Redesigning a minibinder for a ubiquitin-like domain from Plasmodiophora brassicae

The target was a ubiquitin-like domain-containing protein from Plasmodiophora brassicae, possibly just one domain of it. The site covered the edge and face of a β-sheet, with neighboring helices and loops.

Target sequence: MGGRGEYLRLKRQKTTVFVHADPEDTIRTVKERLGEAIGVTPEDIRVHRSLDEGNPPLDESLSLVELSIANDVELYFALKIKPDKPPEETGEEAEEETEETWEKPVAELISFGEQLSSST

Starting binder, 91 residues: GTIRIYAKNNGSLPPEEEDDDDDIVFIMVAAFADDKELKKKVLKEIKADALAYKKEEIIVYTDNPEILEELKDAGFVIDEDGNAVLTLPKQ

This is the structural model for those sequences.
């Protein structure tokens, strides 16, 4: 009976992933399902409510209902940038922990319903 | 222009660039529930997006026979490589 057709649209660049999610599912669960589809560990995924600069990733311990995320909502995801380990580096800068680099959330295909009406 | 869908998880991101096709759109479905009505609803939305993006075809890459049957019921035609293809009406 899937009643409400519970799912989200997760967008990144030219990709849209439709992910099954119920209101009680957490962002962690969403990341696990997304990661299984694209072959990425959930730890390398951040989910964002918007593409605004500085918008923090959603707390993965929170559920969709706690975040007031309705069915068929458009969210965005970004992946961790894995460093290439060159055989040698110039300069012995303090090697920071390597996992702090994330791509910016970017989506090229946003909901057309609102975008098409933006022409003068 | 073509929408390419990876209907079954194959453990990899879609190719980041198909250098030969500027209008490629990648849509994936993470269907963790065996809810046929949900799948039909999502497919309807994918068709609507493809028409809004002015795409000419939807191609689904899957080897799952149950999904292929569902796609055939939705009007897709299986090509020589075993992929399901839906030709969209031209505007």
């Amino acid at each position: 009976m899937g009643g409400r057709g519970e799912y989200l649209r997760l967008k990144r660049q030219k990709t849209t992933v439709f992910v099954h999610a119920d209101p009680e599912d957490t962002i962690r669960t969403v990341k696990e399902r997304l990661g299984e589809a694209i072959g990425v560990t959930p730890e390398d995924i951040r989910v964002h409510r918007s593409l605004d600069e500085g918008n923090p990733p959603l707390d993965e311990s929170l559920s969709l209902v706690e975040l007031s995320i309705a069915n068929d909502v458009e969210l965005y995801f970004a992946l961790k940038i894995k460093p290439d380990k060159p055989p040698e580096e110039t300069g012995e800068e303090a090697e920071e922990e390597t996992e702090e680099t994330w791509e910016k959330p970017v989506a090229e295909l946003i909901s057309f319903g609102e975008q098409l009406s933006s022409s003068t | 222009g073509t929408i390419r869908i990876y209907a079954k998880n194959n453990g990899s991101l879609p190719p980041e660039e198909e250098d030969d096709d500027d209008d490629i759109v990648f849509i994936m479905v993470a269907a963790f529930a065996d809810d046929k009505e949900l799948k039909k609803k999502v497919l309807k939305e994918i068709k609507a997006d493809a028409l809004a993006y002015k795409k000419e075809e939807i191609i689904v890459y899957t080897d799952n026979p149950e999904i292929l049957e569902e796609l055939k019921d939705a009007g897709f035609v299986i090509d020589e490589d075993g992929n399901a293809v839906l030709t969209l009406p031209k505007q």

Every structure and binding outcome described here was computed, and none was measured.

Initially, the binder's second strand paired with target K14 to F18, while its first helix lay over target Y7 and R9. Each mutant was compared with the parent, the best design up to that point. All changes were in the binder, and residues are the binder's unless labelled as the target's.

V42A shortened a helix residue that rested on target Y7 and F18. Predicted binding was essentially unchanged. Alanine still reached both rings, suggesting that a small nonpolar side chain sufficed. The parent was kept.

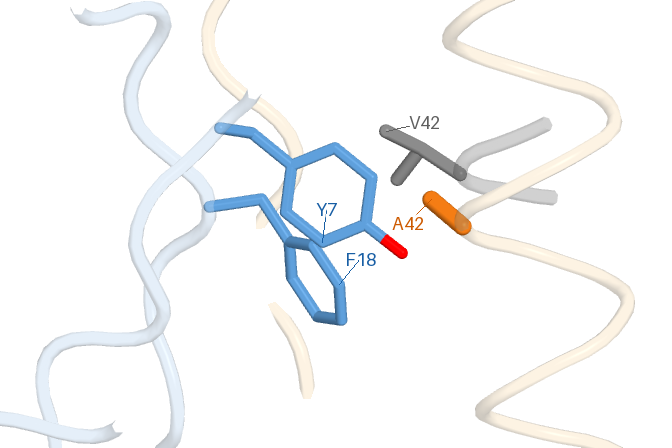
V42A beside target Y7 and F18, with the old side chain gray, the new one orange and target residues blue. The close-ups each come from a single predicted structure, whose polar contacts are dashed; only those that persist from model to model count as bonds in the text.

E45L and Y53F altered a glutamate salt-bridged to target R9 and a tyrosine lying on target F112. The pair likely made the binder neither tighter nor looser, and was set aside. L45 met target Y7 and F53 met target L109 and I110, so nonpolar contact may have offset the lost bridge.

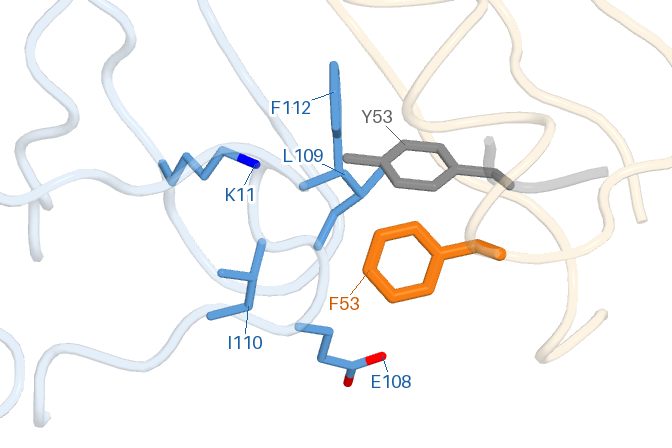
Y53F with target K11, E108, L109, I110 and F112.

F26Q replaced a strand residue that touched target T15 and made backbone hydrogen bonds to target K14 and T16. It yielded a binder predicted to match the parent, which stayed. Glutamine lost the T15 contact but kept the bonds, which need no particular side chain.

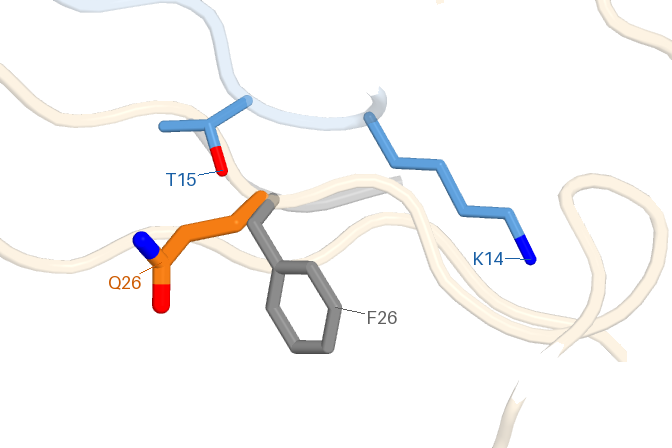
F26Q near target K14 and T15.

T2H and K41R changed a threonine with no steady contact and a lysine resting on target Y7. The predicted verdict was a gain, and this mutant became the parent. H2 settled on target A37, while R41 only grazed target G5. The pose shifted: V25 now paired with target K14 and T16, V29 paired with target F18, and I24 reached target K14. The rearrangement may explain the gain, but neither change could be credited alone.

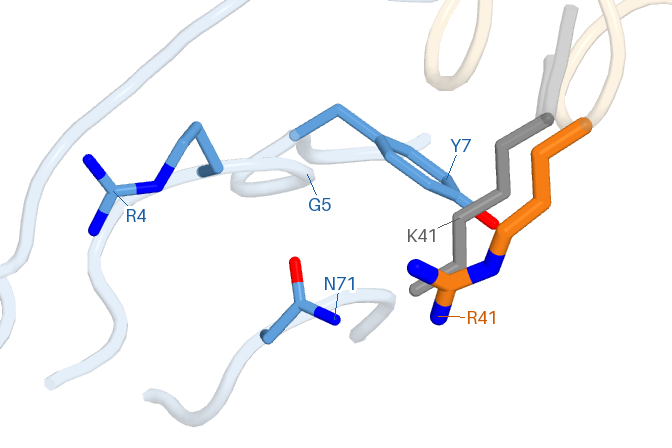
K41R with target R4, G5, Y7 and N71.

L38M altered a helix residue lying against target G5 and Y7. It seemed not to matter for predicted binding and was not retained. Methionine also reached target E6 and H20, but A52 lost target I110, perhaps an even trade.

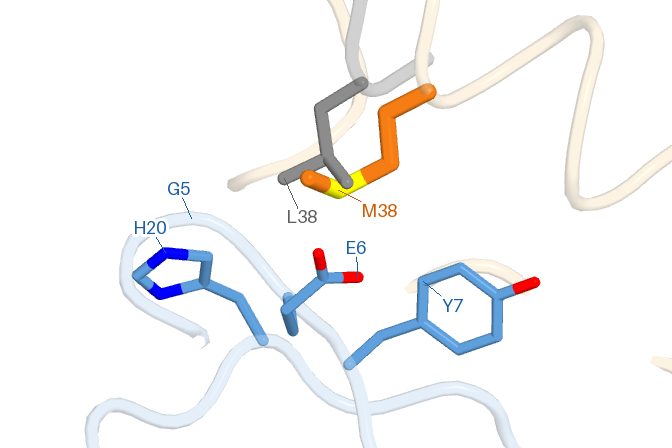
L38M among target G5, E6, Y7 and H20.

V29R and I46Q were tried together. V29 had touched target V19 and bonded to the backbone of target F18, whose side chain I46 contacted. Binding dropped sharply in the model, and the parent stood. Q46 still met target F18. R29 gained a salt bridge to target E36 but lost the backbone bond and pressed against the positive target R33. Repulsion and broken pairing were plausible causes, though the polar Q46 may have contributed.

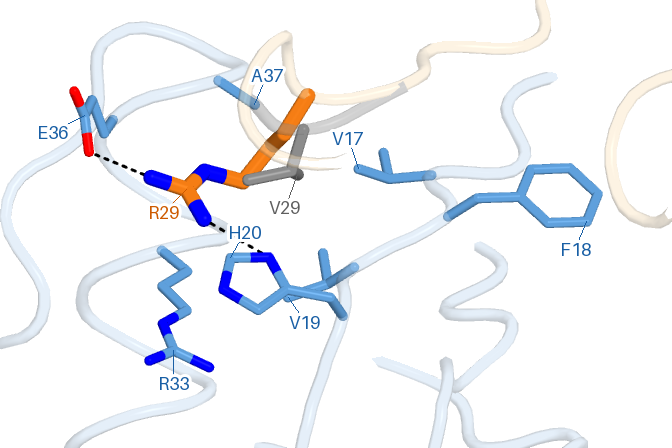
V29R with target F18, V19, R33 and E36 among its neighbors.

V42I and E45A changed the valine on target Y7 and F18 and the glutamate that bridged to target R9, touched target F18 and lay near the like-charged target D72. Computed binding stayed level, so neither was adopted. I42 kept both rings and A45 kept target F18. The bridge again looked dispensable, perhaps because losing it also relieved repulsion from target D72.

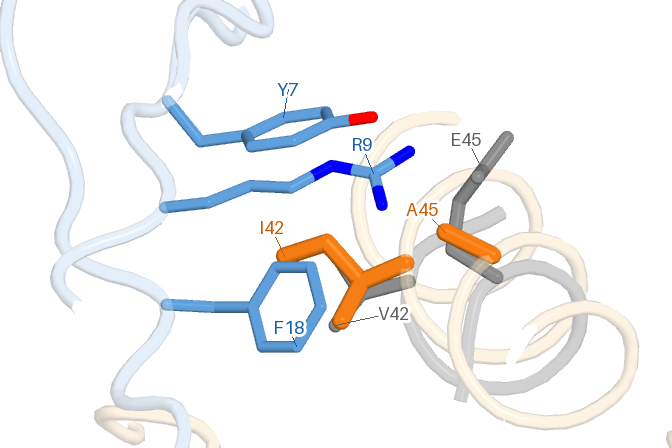
E45A and V42I with target Y7, R9 and F18.

E45K reversed the charge of that same glutamate between target R9 and D72. It likely made a looser binder and was dropped. Lysine bridged to target D72 but sat close to target R9, and the pose shifted, separating H2 and I24 from the target. A positive charge here was apparently harder to accommodate than none.

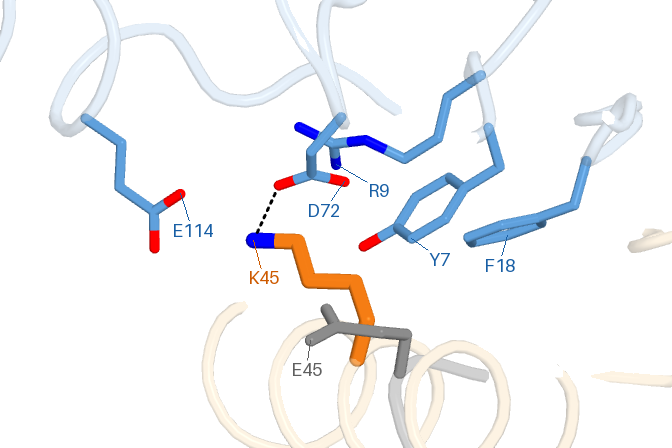
E45K with target Y7, R9, F18, D72 and E114.

D21W and E45F put aromatic rings in place of a loop residue with a backbone hydrogen bond to target K14 and the glutamate paired with target R9. They yielded a binder predicted to be looser, and the parent remained. W21 scarcely reached target K14, while F45 lay against target Y7, F18 and D72. I24 and V25 lost side-chain contacts too, so either bulky ring may have disturbed the strand's fit.

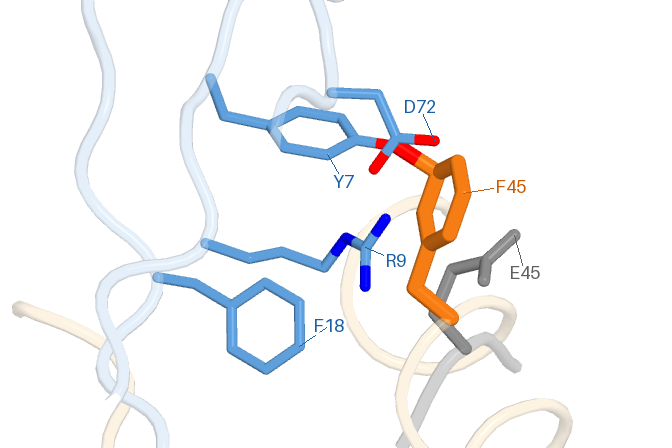
E45F with target Y7, R9, F18 and D72.

V25I and R41A changed the valine that paired with target K14 and T16 and touched target T15, along with the arginine that grazed target G5. The predicted verdict was a large loss, and both were discarded. The pose shifted, leaving I25 on target L109 without its backbone bonds and A41 hardly touching target Y7. Disrupted pairing was a likely cause, though either change could have triggered it.

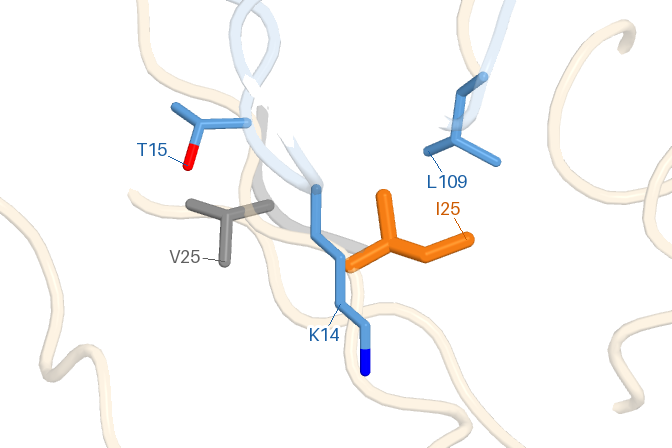
V25I with target K14, T15 and L109.

H2R and D21N replaced the histidine on target A37 and the aspartate whose backbone bonded to target K14. They seemed to hurt predicted binding badly and were not kept. Neither new residue held a steady contact, and in the shifted pose Y53 lost its hold on target E108. One or both original residues may have helped to position the binder.

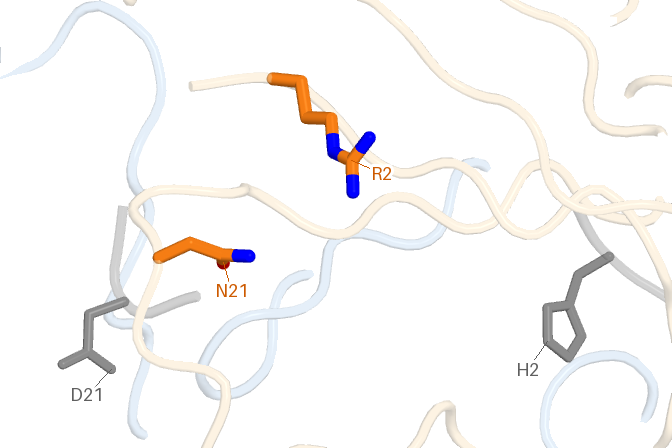
H2R and D21N, with the old binder laid onto the new pose and no target residue close enough to be drawn.

F26I and Y53L came next. F26 had touched target T16, while Y53 lay on target E108 and I110 and hydrogen-bonded to target K11 and the E108 backbone. Modelled binding fell, leaving the parent in place. The pose shifted, with I26 on target F18 and L53 on target F112. Leucine could not supply tyrosine's hydrogen bonds, which may have mattered more in this parent than in the starting pose, though F26I could share the blame.

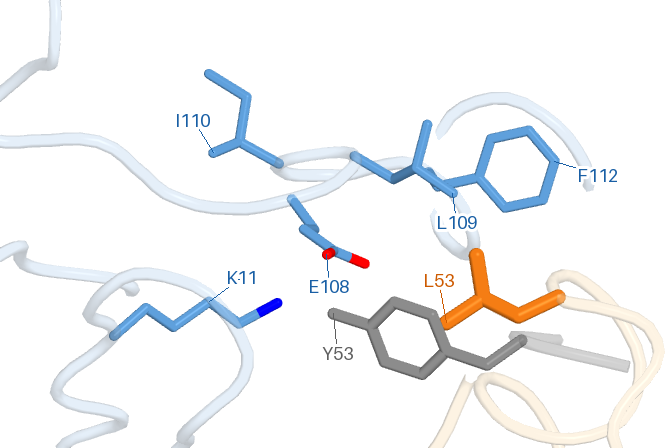
Y53L with target K11, E108, L109, I110 and F112.

D21E and V25Y enlarged the aspartate bonded to target K14 and the valine paired with target K14 and T16. Predicted binding deteriorated, and the parent was retained. E21 only brushed target K14, and Y25 leaned on it without the backbone bonds as the pose shifted. The ring may have fitted poorly at the sheet edge, but its effect was not isolated.

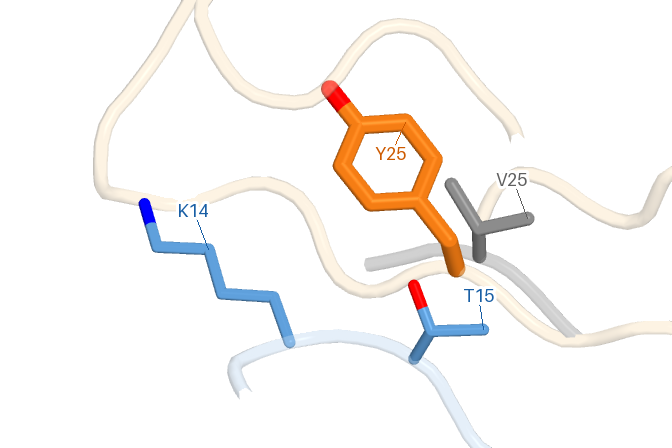
V25Y near target K14 and T15.

I24Q made a polar residue of the isoleucine lying against target K14. It likely made a tighter binder, and the mutant became the parent. Glutamine kept that contact and added a hydrogen bond to target E108. Its amide probably suited these charged surroundings better than a hydrocarbon did.

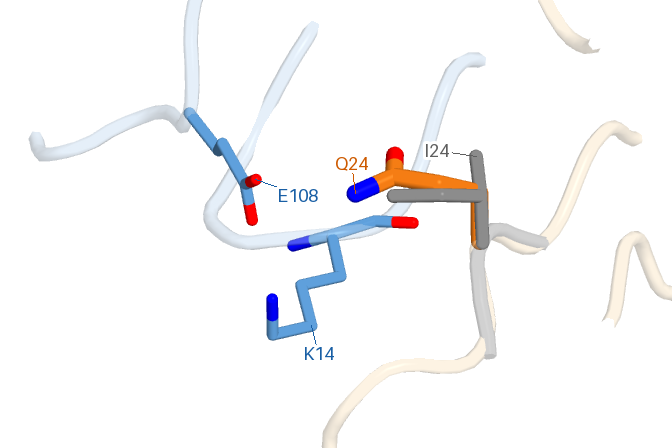
I24Q with target K14 and E108.

V29S shrank the valine that touched target V19 and paired with target F18. It yielded a binder predicted to be tighter and was carried forward. Serine kept the backbone bond and gave up the V19 contact. The contacts did not explain the gain, although a preference for a small side chain would also fit the earlier arginine result.

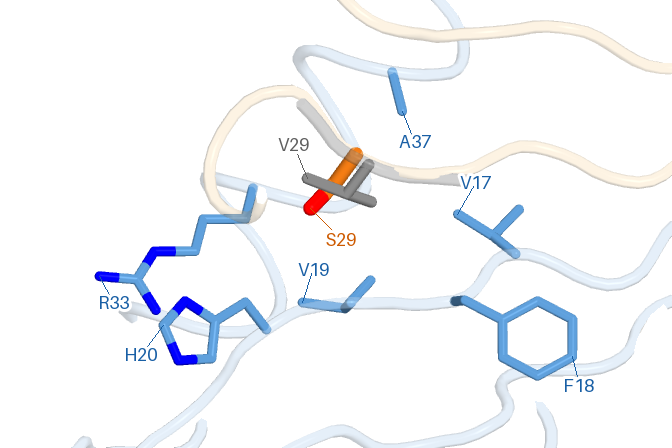
V29S with target V17, F18, V19, H20, R33 and A37.

Y53G removed the side chain that bonded to target K11 and E108 and covered target I110. The computed verdict was a large loss, and the parent stayed. Glycine made almost no contact, and Q24 also lost target K14 and E108. Tyrosine probably anchored this region, and glycine may additionally have loosened the helix.

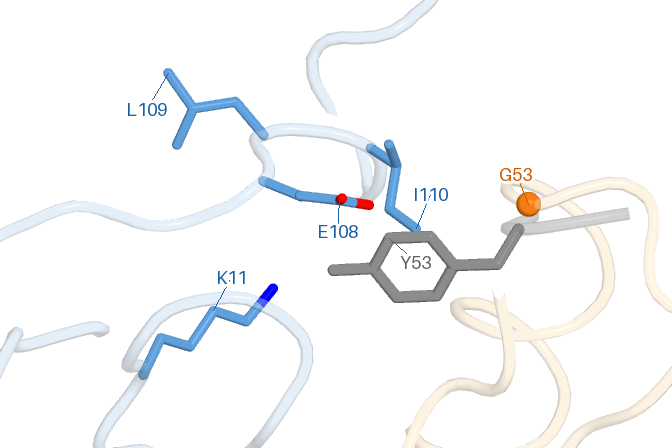
Y53G with target K11, E108, L109 and I110.

V25Q replaced the strand valine that touched target T15 and paired with target K14 and T16. It seemed to hurt predicted binding and was not adopted. Glutamine preserved those contacts and even added a hydrogen bond to target T15, so the contacts did not account for the loss. Valine's compact, strand-favoring shape may simply have fitted better.

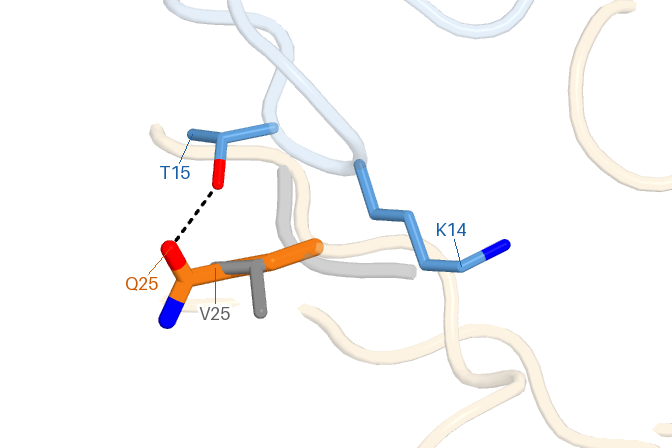
V25Q near target K14 and T15.

A31N was tried at a loop alanine nestled against target H20 and R33. Binding dropped in the model, and the parent was kept. Asparagine retained both contacts and added a hydrogen bond to the backbone of target H20. The cause was unclear, though stripping water from the amide may have cost more than the bond returned.

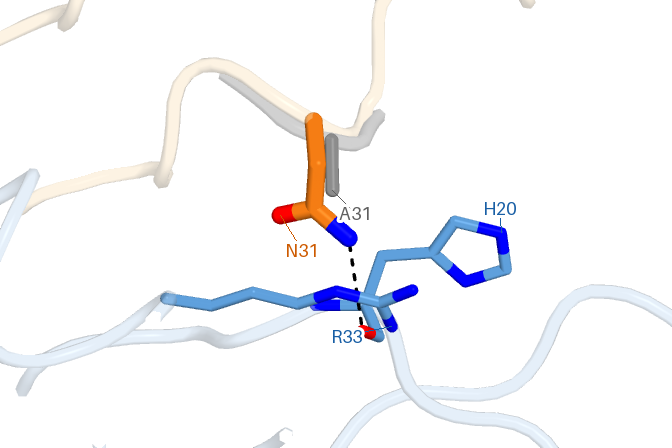
A31N beside target H20 and R33.

The best design carried T2H, I24Q, V29S and K41R. It was predicted to bind far better than the starting binder, with a confidently modelled interface.

Final sequence: GHIRIYAKNNGSLPPEEEDDDDDQVFIMSAAFADDKELKKRVLKEIKADALAYKKEEIIVYTDNPEILEELKDAGFVIDEDGNAVLTLPKQ

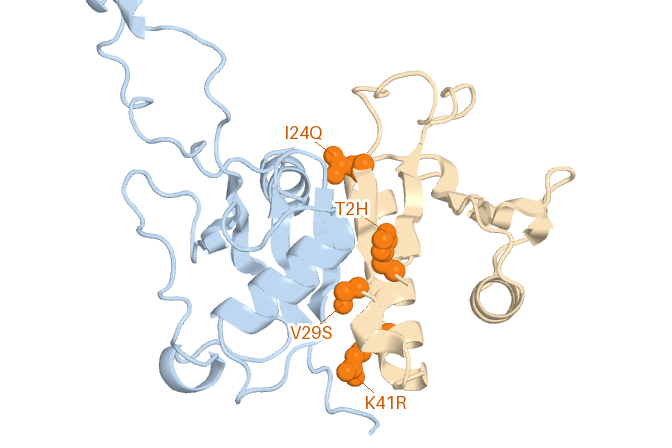
The final complex, with the target pale blue, the binder pale orange and side chains that differ from the start as orange spheres.

The predictions favored a binder that extended the target's sheet, with V25, I27 and S29 pairing along target K14, T16 and F18. They preferred valine at 25, small residues at 29 and 31, and glutamine at 24 to reach target E108. Tyrosine at 53 held target K11, E108 and I110, and H2 and R41 were favored as a pair. Nonpolar F32, L38, V42 and I46 covered the patch around target Y7 and F18, with some freedom at 38 and 42. E45 and D49 bridged to target R9, although position 45 also tolerated alanine or leucine in double mutants.

The predictions argued against positive charges beside target R9 or R33, larger residues at 25, and loss of the ring at 53. Every mutant that replaced D21 also fared worse, though always with a second change. An added hydrogen bond or salt bridge did not by itself ensure better predicted binding.